Reading substitutions in a minibinder for a plant phosphotransfer protein

The target is a histidine-containing phosphotransfer protein from flowering plants: MESDRLQKLYIDFASVVFREGFLDNQYTQLQQLQDESEPKFVLQVGTLFLEDSGKLINGLRSILDQQDVDFEKLDACVRKLMGSSASIGARRVKNVCMAFHNSCKKGSKEGCLKCLQQVAQEYLLVKRKLETLFKLETQILAAGGSVPLLSQ

The starting design is a 90-residue minibinder: DDDDDEEEIEKKDELLAELQKYESQYLALMDGADEGISKEVKKLLREGFFLIIILFVGDDKNAKKIMDEIMKKLKKLARLIEEMAEEAKQ

Predicted complex (target, then binder):
């Protein structure tokens, strides 16, 4: 069955995503809120996260490009990204945000620039992982299957 | 001035933590729960997580309205999860 093959591909790919820490149990718990009445719930919240986080990272870059860095404004933006990452289970992005927040508190421009580079990299990595998951989920649903529950 | 920003950030974090608490309680109780109550709790949790993501990335203009909506859902969640827990003890 095509849906069975797609479900196996999905489980195999997702196991790597969780093992490498791109997503944590919060993502799995969001999947448990998904059902036949809202089969695209996780895709919808994940897509919102990706779109808004991309804008936040551009905002971080703009603030750090200023001659005089406003670390309070920078920290507010970092905490927005941290909270959004925690809400979706993007563990690696959240962890960089925690280090970024600490650099903002120290007023360390050099530390913040390193964290920006790291968070932009981690964002692109989790974005690629989520886009692959969503593509497979869409294909499973189109084949008449259901999206497998991960980590169970 | 700085206190206002920190207080608002702390409120957002508190709302997320409370929503995650009710999510965990729901998942622990869902197998033994009345199907009608369970479906309503699941719906409220979905709506809450959608709103919390908007709250974190949105501007301050809409933040109070979104926080109020989340707080209303948390009140309903608290009541319904208490009902689920009491039914599980029968």
């Amino acid at each position: 069955m095509e849906s069975d093959r797609l479900q196996k591909l999905y489980i195999d790919f997702a196991s790597v995503v969780f093992r490498e820490g791109f997503l944590d149990n919060q993502y799995t718990q969001l999947q448990q809120l998904q059902d036949e009445s809202e089969p695209k719930f996780v895709l919808q919240v994940g897509t919102l996260f990706l779109e808004d986080s991309g804008k936040l990272i551009n905002g971080l870059r703009s603030i750090l490009d200023q001659q005089d860095v406003d670390f309070e404004k920078l920290d507010a933006c970092v905490r927005k990204l941290m909270g959004s990452s925690a809400s979706i289970g993007a563990r690696r992005v959240k962890n960089v945000c925690m280090a970024f927040h600490n650099s903002c508190k120290k007023g360390s421009k050099e530390g913040c620039l390193k964290c920006l580079q790291q968070v932009a990299q981690e964002y692109l990595l989790v974005k690629r992982k989520l886009e692959t998951l969503f593509k497979l989920e869409t294909q499973i649903l189109a084949a008449g299957g259901s999206v497998p529950l991960l980590s169970q | 001035d700085d206190d206002d920003d920190e207080e608002e950030i702390e409120k957002k974090d508190e709302l997320l933590a409370e929503l995650q608490k009710y999510e965990s309680q729901y998942l622990a109780l869902m197998d033994g729960a009345d199907e009608g109550i369970s479906k309503e709790v699941k719906k409220l949790l979905r709506e809450g997580f959608f709103l919390i993501i908007i709250l974190f990335v949105g501007d301050d203009k809409n933040a109070k309205k979104i926080m109020d909506e989340i707080m209303k859902k948390l009140k309903k969640l608290a009541r319904l999860i208490e009902e689920m827990a009491e039914e599980a003890k029968q």

The site is mostly helical. On the target, Leu30, Leu33, Phe41, Val45 and Leu48 form a hydrophobic surface, bordered by Gln26, Gln29, Gln32 and a loop carrying Asp35, Ser37 and Glu38. Another stretch presents Arg79, Lys80 and the small residues Gly83, Ser84 and Ser87. The binder meets the site with its first two helices.

All structures and outcomes here come from computation, and no affinity has been measured. Each variant is compared with the template, the best design up to that point.

What does R46I/F49S/G58E do to the starting design? Predicted binding is much weaker. The binder's Arg46 hydrogen-bonds to the backbone of target Leu33, forms a salt bridge with Asp35 and lies against Phe41. Ile46 offers only hydrophobic contact, while Ser49 loses the hold of Phe49 on target Gln26, Leu30 and Leu33. Glu58 pairs with target Lys55 but sits near the like-charged Glu51. The binder shifts position, and no single substitution can be blamed.

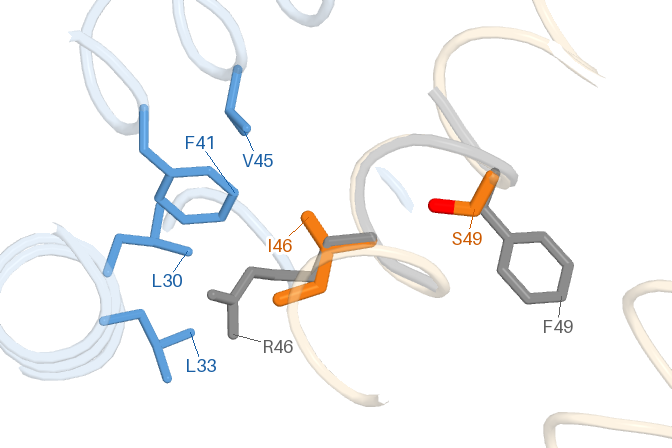
R46I/F49S near target Leu30, Leu33, Phe41 and Val45, with old side chains gray, new ones orange and target residues blue. Throughout, dashed lines are the polar contacts of just the one model drawn; the discussion ignores those that don't recur across predictions.

How does Q20Y/L27N/F50W fare? It is predicted to weaken binding. In the binder, Tyr20 rests on target Gln26, and Trp50 extends beyond target Val45 to Gln44 and Leu48. Asn27 hydrogen-bonds to target Gln32 but gives up the leucine's packing against Gln29 and Gln32. That loss may matter, though the contacts offer no clear explanation.

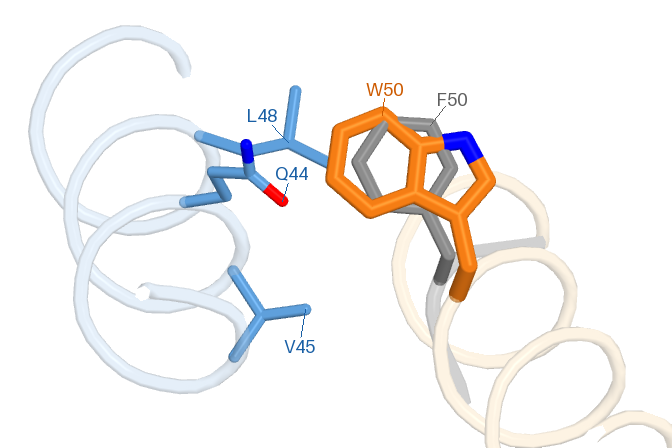
F50W beside target Gln44, Val45 and Leu48.

What follows from R46L/I52V/V57T? Predicted binding weakens sharply. The binder has no reliable modelled position, so new contacts cannot be read. Leucine cannot make the polar bonds of Arg46, and threonine puts a hydroxyl where Val57 met target Asp52 and Leu56; either could contribute.

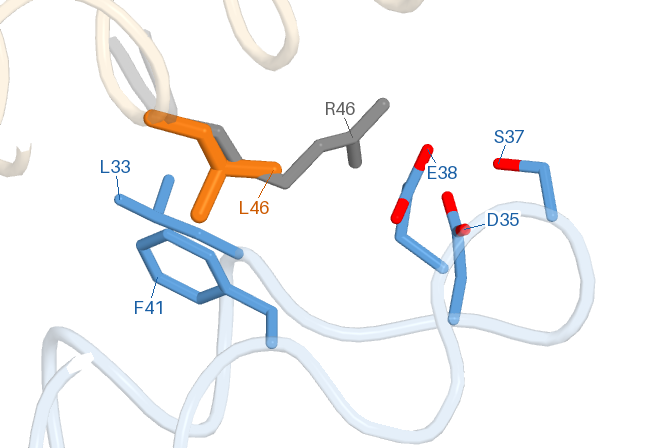
R46L overlaid on the earlier pose, with target Leu33, Asp35, Ser37, Glu38 and Phe41.

What is the effect of R46A/F50V/I53A? The variant is predicted to weaken binding greatly, and its placement is also uncertain. Besides removing the binder's arginine, it shortens Phe50 and Ile53, which together cover target Val45 and Leu48. Smaller side chains probably leave this greasy surface poorly filled.

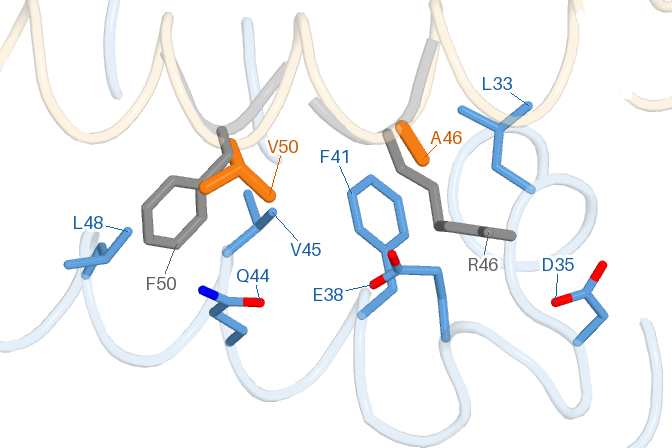
R46A/F50V with target Leu33, Asp35, Phe41, Val45 and Leu48.

What happens with K12M alone? Predicted binding is stronger, and this variant becomes the template. Neither lysine nor methionine here touches the target consistently. Elsewhere, the binder's Ile9 and Phe56 gain contact with target Lys80, and Ile53 with target Ser87. The effect seems indirect: an uncharged side chain may help the binder settle against this positively charged stretch.

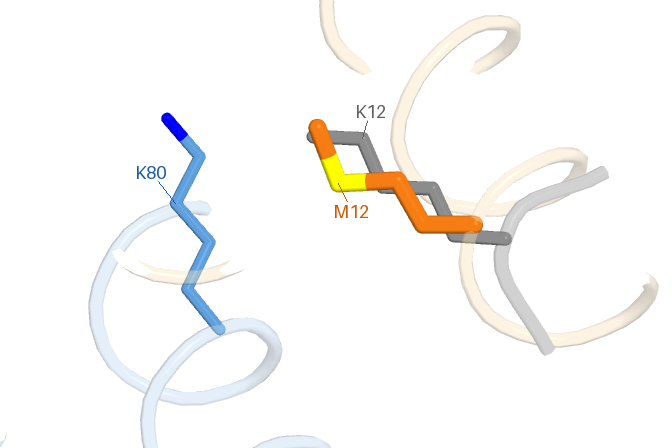
K12M and target Lys80.

With Met12 in place, how does L16Y/L45S/R46V compare? Predicted binding is far weaker. The binder's Leu16 had fitted against target Gly83 and Ser87, and Leu45 against target Leu33; neither replacement keeps a stable contact. Val46 meets target Leu30, Phe41 and Val45 in an altered pose, but cannot supply arginine's bonds to the loop.

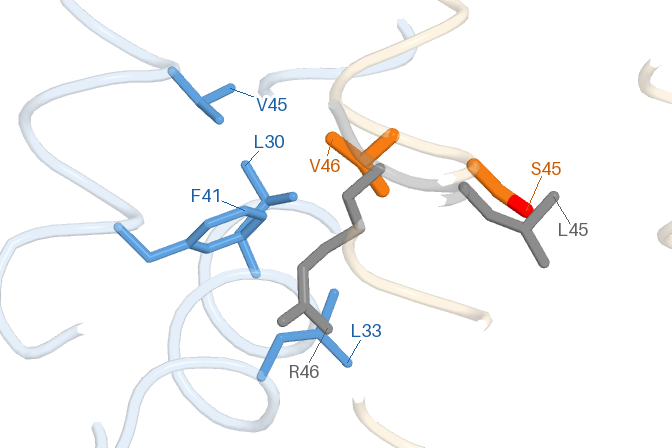
R46V/L45S with target Leu30, Leu33, Phe41 and Val45, the old binder overlaid.

What does L16V/E23A/S24N bring? It is predicted to weaken binding. The binder's shorter Val16 only grazes target Ser87, and Ala23 loses the glutamate's hydrogen bond to target Gln26. Binder Ile9 and Ile53 also lose their contacts with target Lys80 and Ser87. A new hydrogen bond from Asn24 to target Gln29 apparently does not compensate.

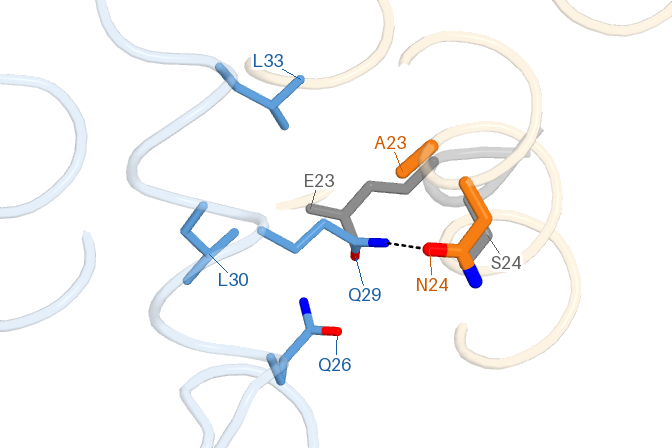
E23A/S24N near target Gln26, Gln29, Leu30 and Leu33.

Where does E10D/Y26F/F56Y stand? Predicted binding strengthens, so all three substitutions join Met12 in the template. The binder's Asp10 forms a salt bridge with target Arg79, which Glu10 scarcely reached. Phe26 stays on target Leu33, and Tyr56 on target Lys80, Gly83 and Ser84, so the aromatic hydroxyl now lies in more polar surroundings. Binder Glu6 loses both its bridge to Arg79 and its unfavorable closeness to target Asp75, and binder Lys42 loses its bridge to target Asp35. The credit cannot be divided among the substitutions.

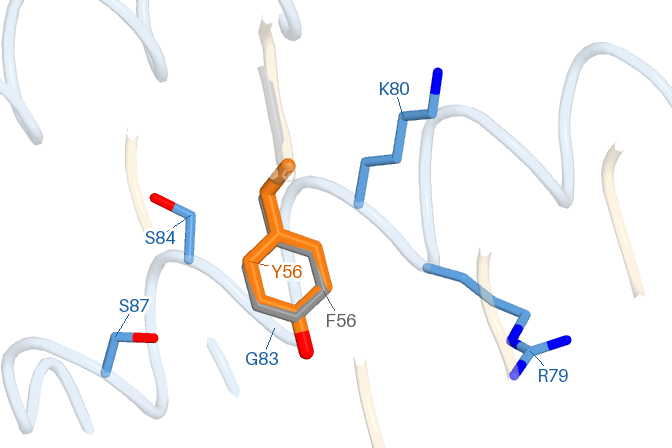
F56Y among target Arg79, Lys80, Gly83, Ser84 and Ser87.

What difference does D5A make? Predicted binding is essentially unchanged, and the template stays. Binder position 5 makes no lasting target contact with either side chain, so its charge appears dispensable.

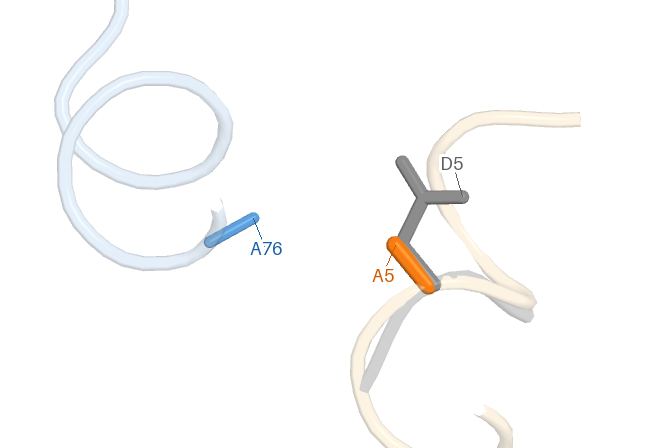
D5A and target Ala76.

How does E23A/R46F/I52V turn out? Predicted binding is weaker. The binder's Phe46 packs against target Phe41 and Gln44 but lacks arginine's bonds to the Leu33 backbone, Asp35 and, in this template, Ser37. Ala23 again loses the hydrogen bond to target Gln26, while position 52 had little contact to lose. An aromatic ring may replace some of arginine's packing, but not its polar chemistry.

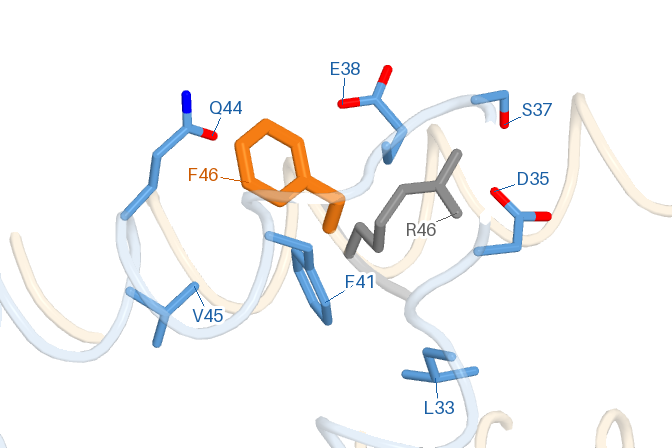
R46F with target Leu33, Asp35, Ser37, Phe41 and Gln44.

What comes of E6Q/K42M/D60E? Predicted binding holds level, and nothing is carried forward. The binder's Gln6 hydrogen-bonds to target Asp75 and Arg79, and Met42 keeps contact with target Leu33 while adding Asp35. Glu60 loses a faint contact with target Lys80, and binder Ile53 leaves target Ser87. Added hydrogen bonds at the rim need not bring a net gain.

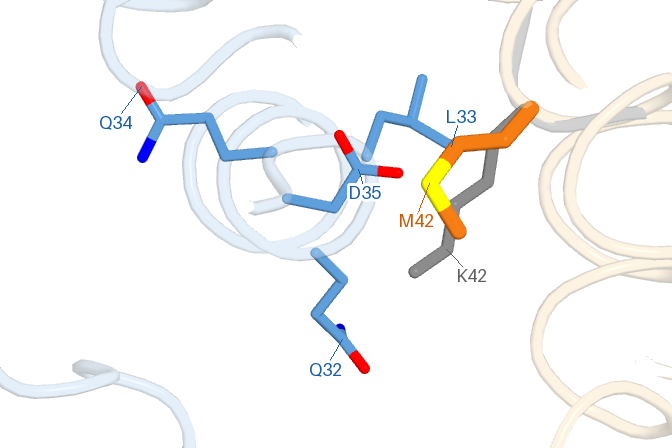
K42M beside target Gln32, Leu33, Gln34 and Asp35.

And E6L by itself? It leaves predicted binding about the same and is not kept. Like the glutamate, the binder's Leu6 merely brushes target Arg79, suggesting that this position contributes little.

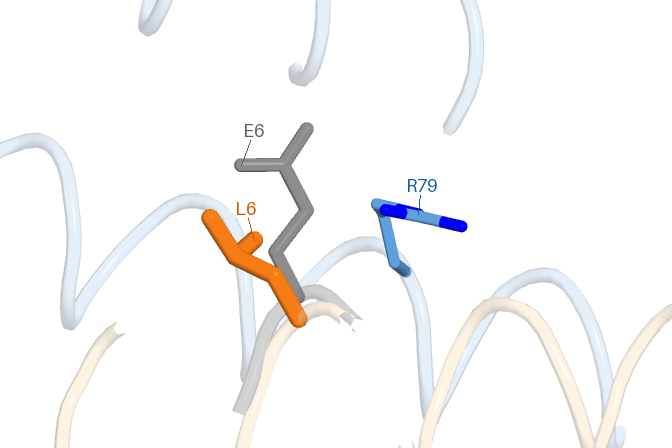
E6L and target Arg79.

How does D2W/F49M/V57I compare with the template? There is no appreciable change in predicted binding, so the template stands. The binder's Trp2 removes a like-charge pairing with target Glu72 but finds no stable contact. Met49 retains only target Leu30, and Ile57 keeps target Asp52 while trading Leu56 for Lys55. Hydrophobic replacements at 49 and 57 seem tolerable, although gains and losses could be cancelling.

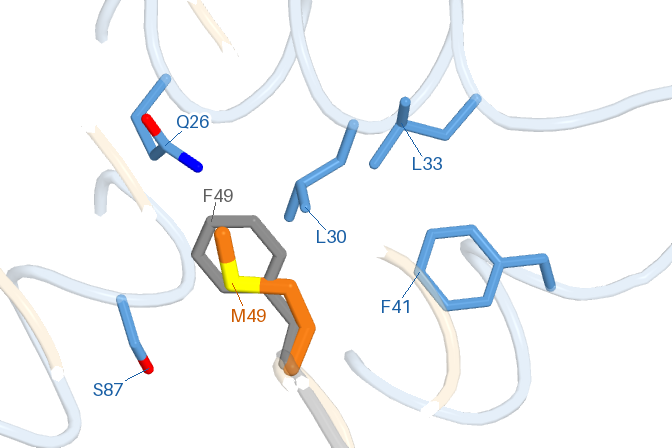
F49M with target Gln26, Leu30, Leu33, Phe41 and Ser87.

What results from E6D/L27K/F49E? A large weakening of binding is predicted. None of the new binder side chains holds a target contact. Lys27 gives up target Gln29 and Gln32, and Glu49 puts a charge where phenylalanine covered target Leu30 and Leu33. Since position 6 tolerates other changes, the charges at 27 and 49 are the likelier causes, as burying a charge against leucines is costly.

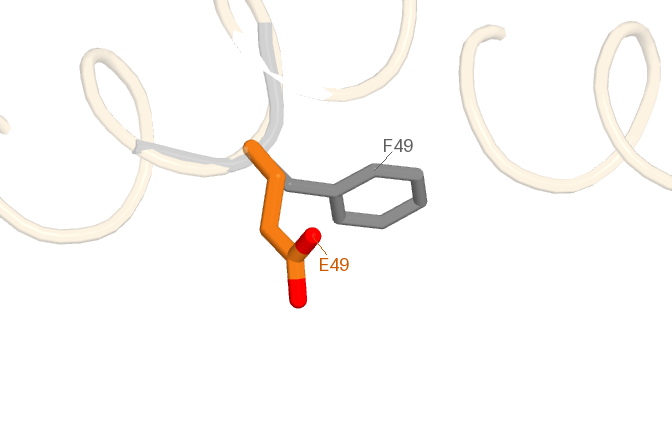
F49E on the binder, with the old binder overlaid.

What does E23I/L45Y/R46A do? Predicted binding becomes much weaker. The binder's Ile23 and Tyr45 both touch target Leu33, but the hydrogen bond to target Gln26 is gone, and Ala46 retains only target Phe41. Binder Phe49 slides from target Gln26 and Leu33 toward Val45 and Ser87. Hydrophobic contact does not appear to make up for the lost polar bonds.

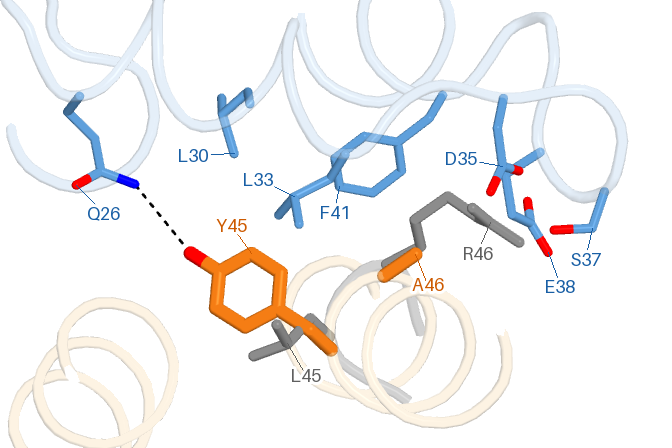
R46A/L45Y with target Gln26, Leu30, Leu33, Asp35 and Phe41.

The best design overall carries E10D/K12M/Y26F/F56Y. Its modelled interface is confident, and its predicted binding is much stronger than that of the starting design: DDDDDEEEIDKMDELLAELQKYESQFLALMDGADEGISKEVKKLLREGFFLIIILYVGDDKNAKKIMDEIMKKLKKLARLIEEMAEEAKQ

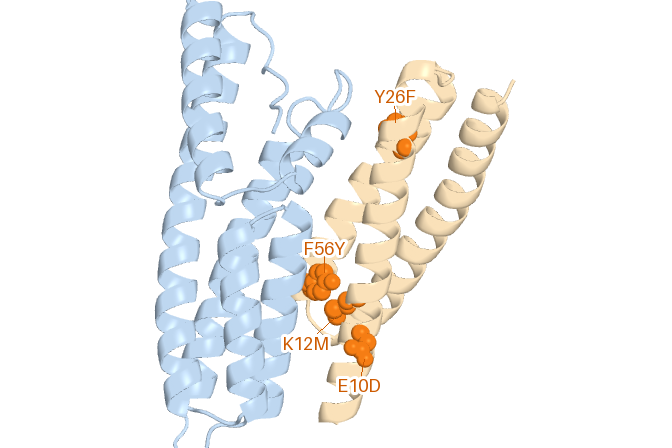
The final complex, with the target pale blue, the binder pale orange and side chains that differ from the start as orange spheres.

For this target, the predictions favor a hydrophobic core framed by polar bonds. The binder's Arg46 both packs and bonds to the target's Leu33–Ser37 stretch; every replacement accompanies weaker predicted binding, though none is tested alone. Binder position 49 suits a large hydrophobic side chain over target Leu30. Binder Phe26 and Leu45 cover target Leu33, while Phe50, Ile53 and Ile54 cover target Val45 and Leu48, and Val57 reaches target Leu56.

Around that core, the predictions favor binder Glu23 and Leu27 facing the target's glutamines, Leu16 and an aromatic residue at 56 against its small helical residues, Asp10 and Asp13 beside target Arg79, and methionine over lysine at 12. Binder positions 5 and 6 appear permissive. The predictions disfavor removing Arg46, shrinking the core side chains, and putting polar or charged residues at 27 or 49.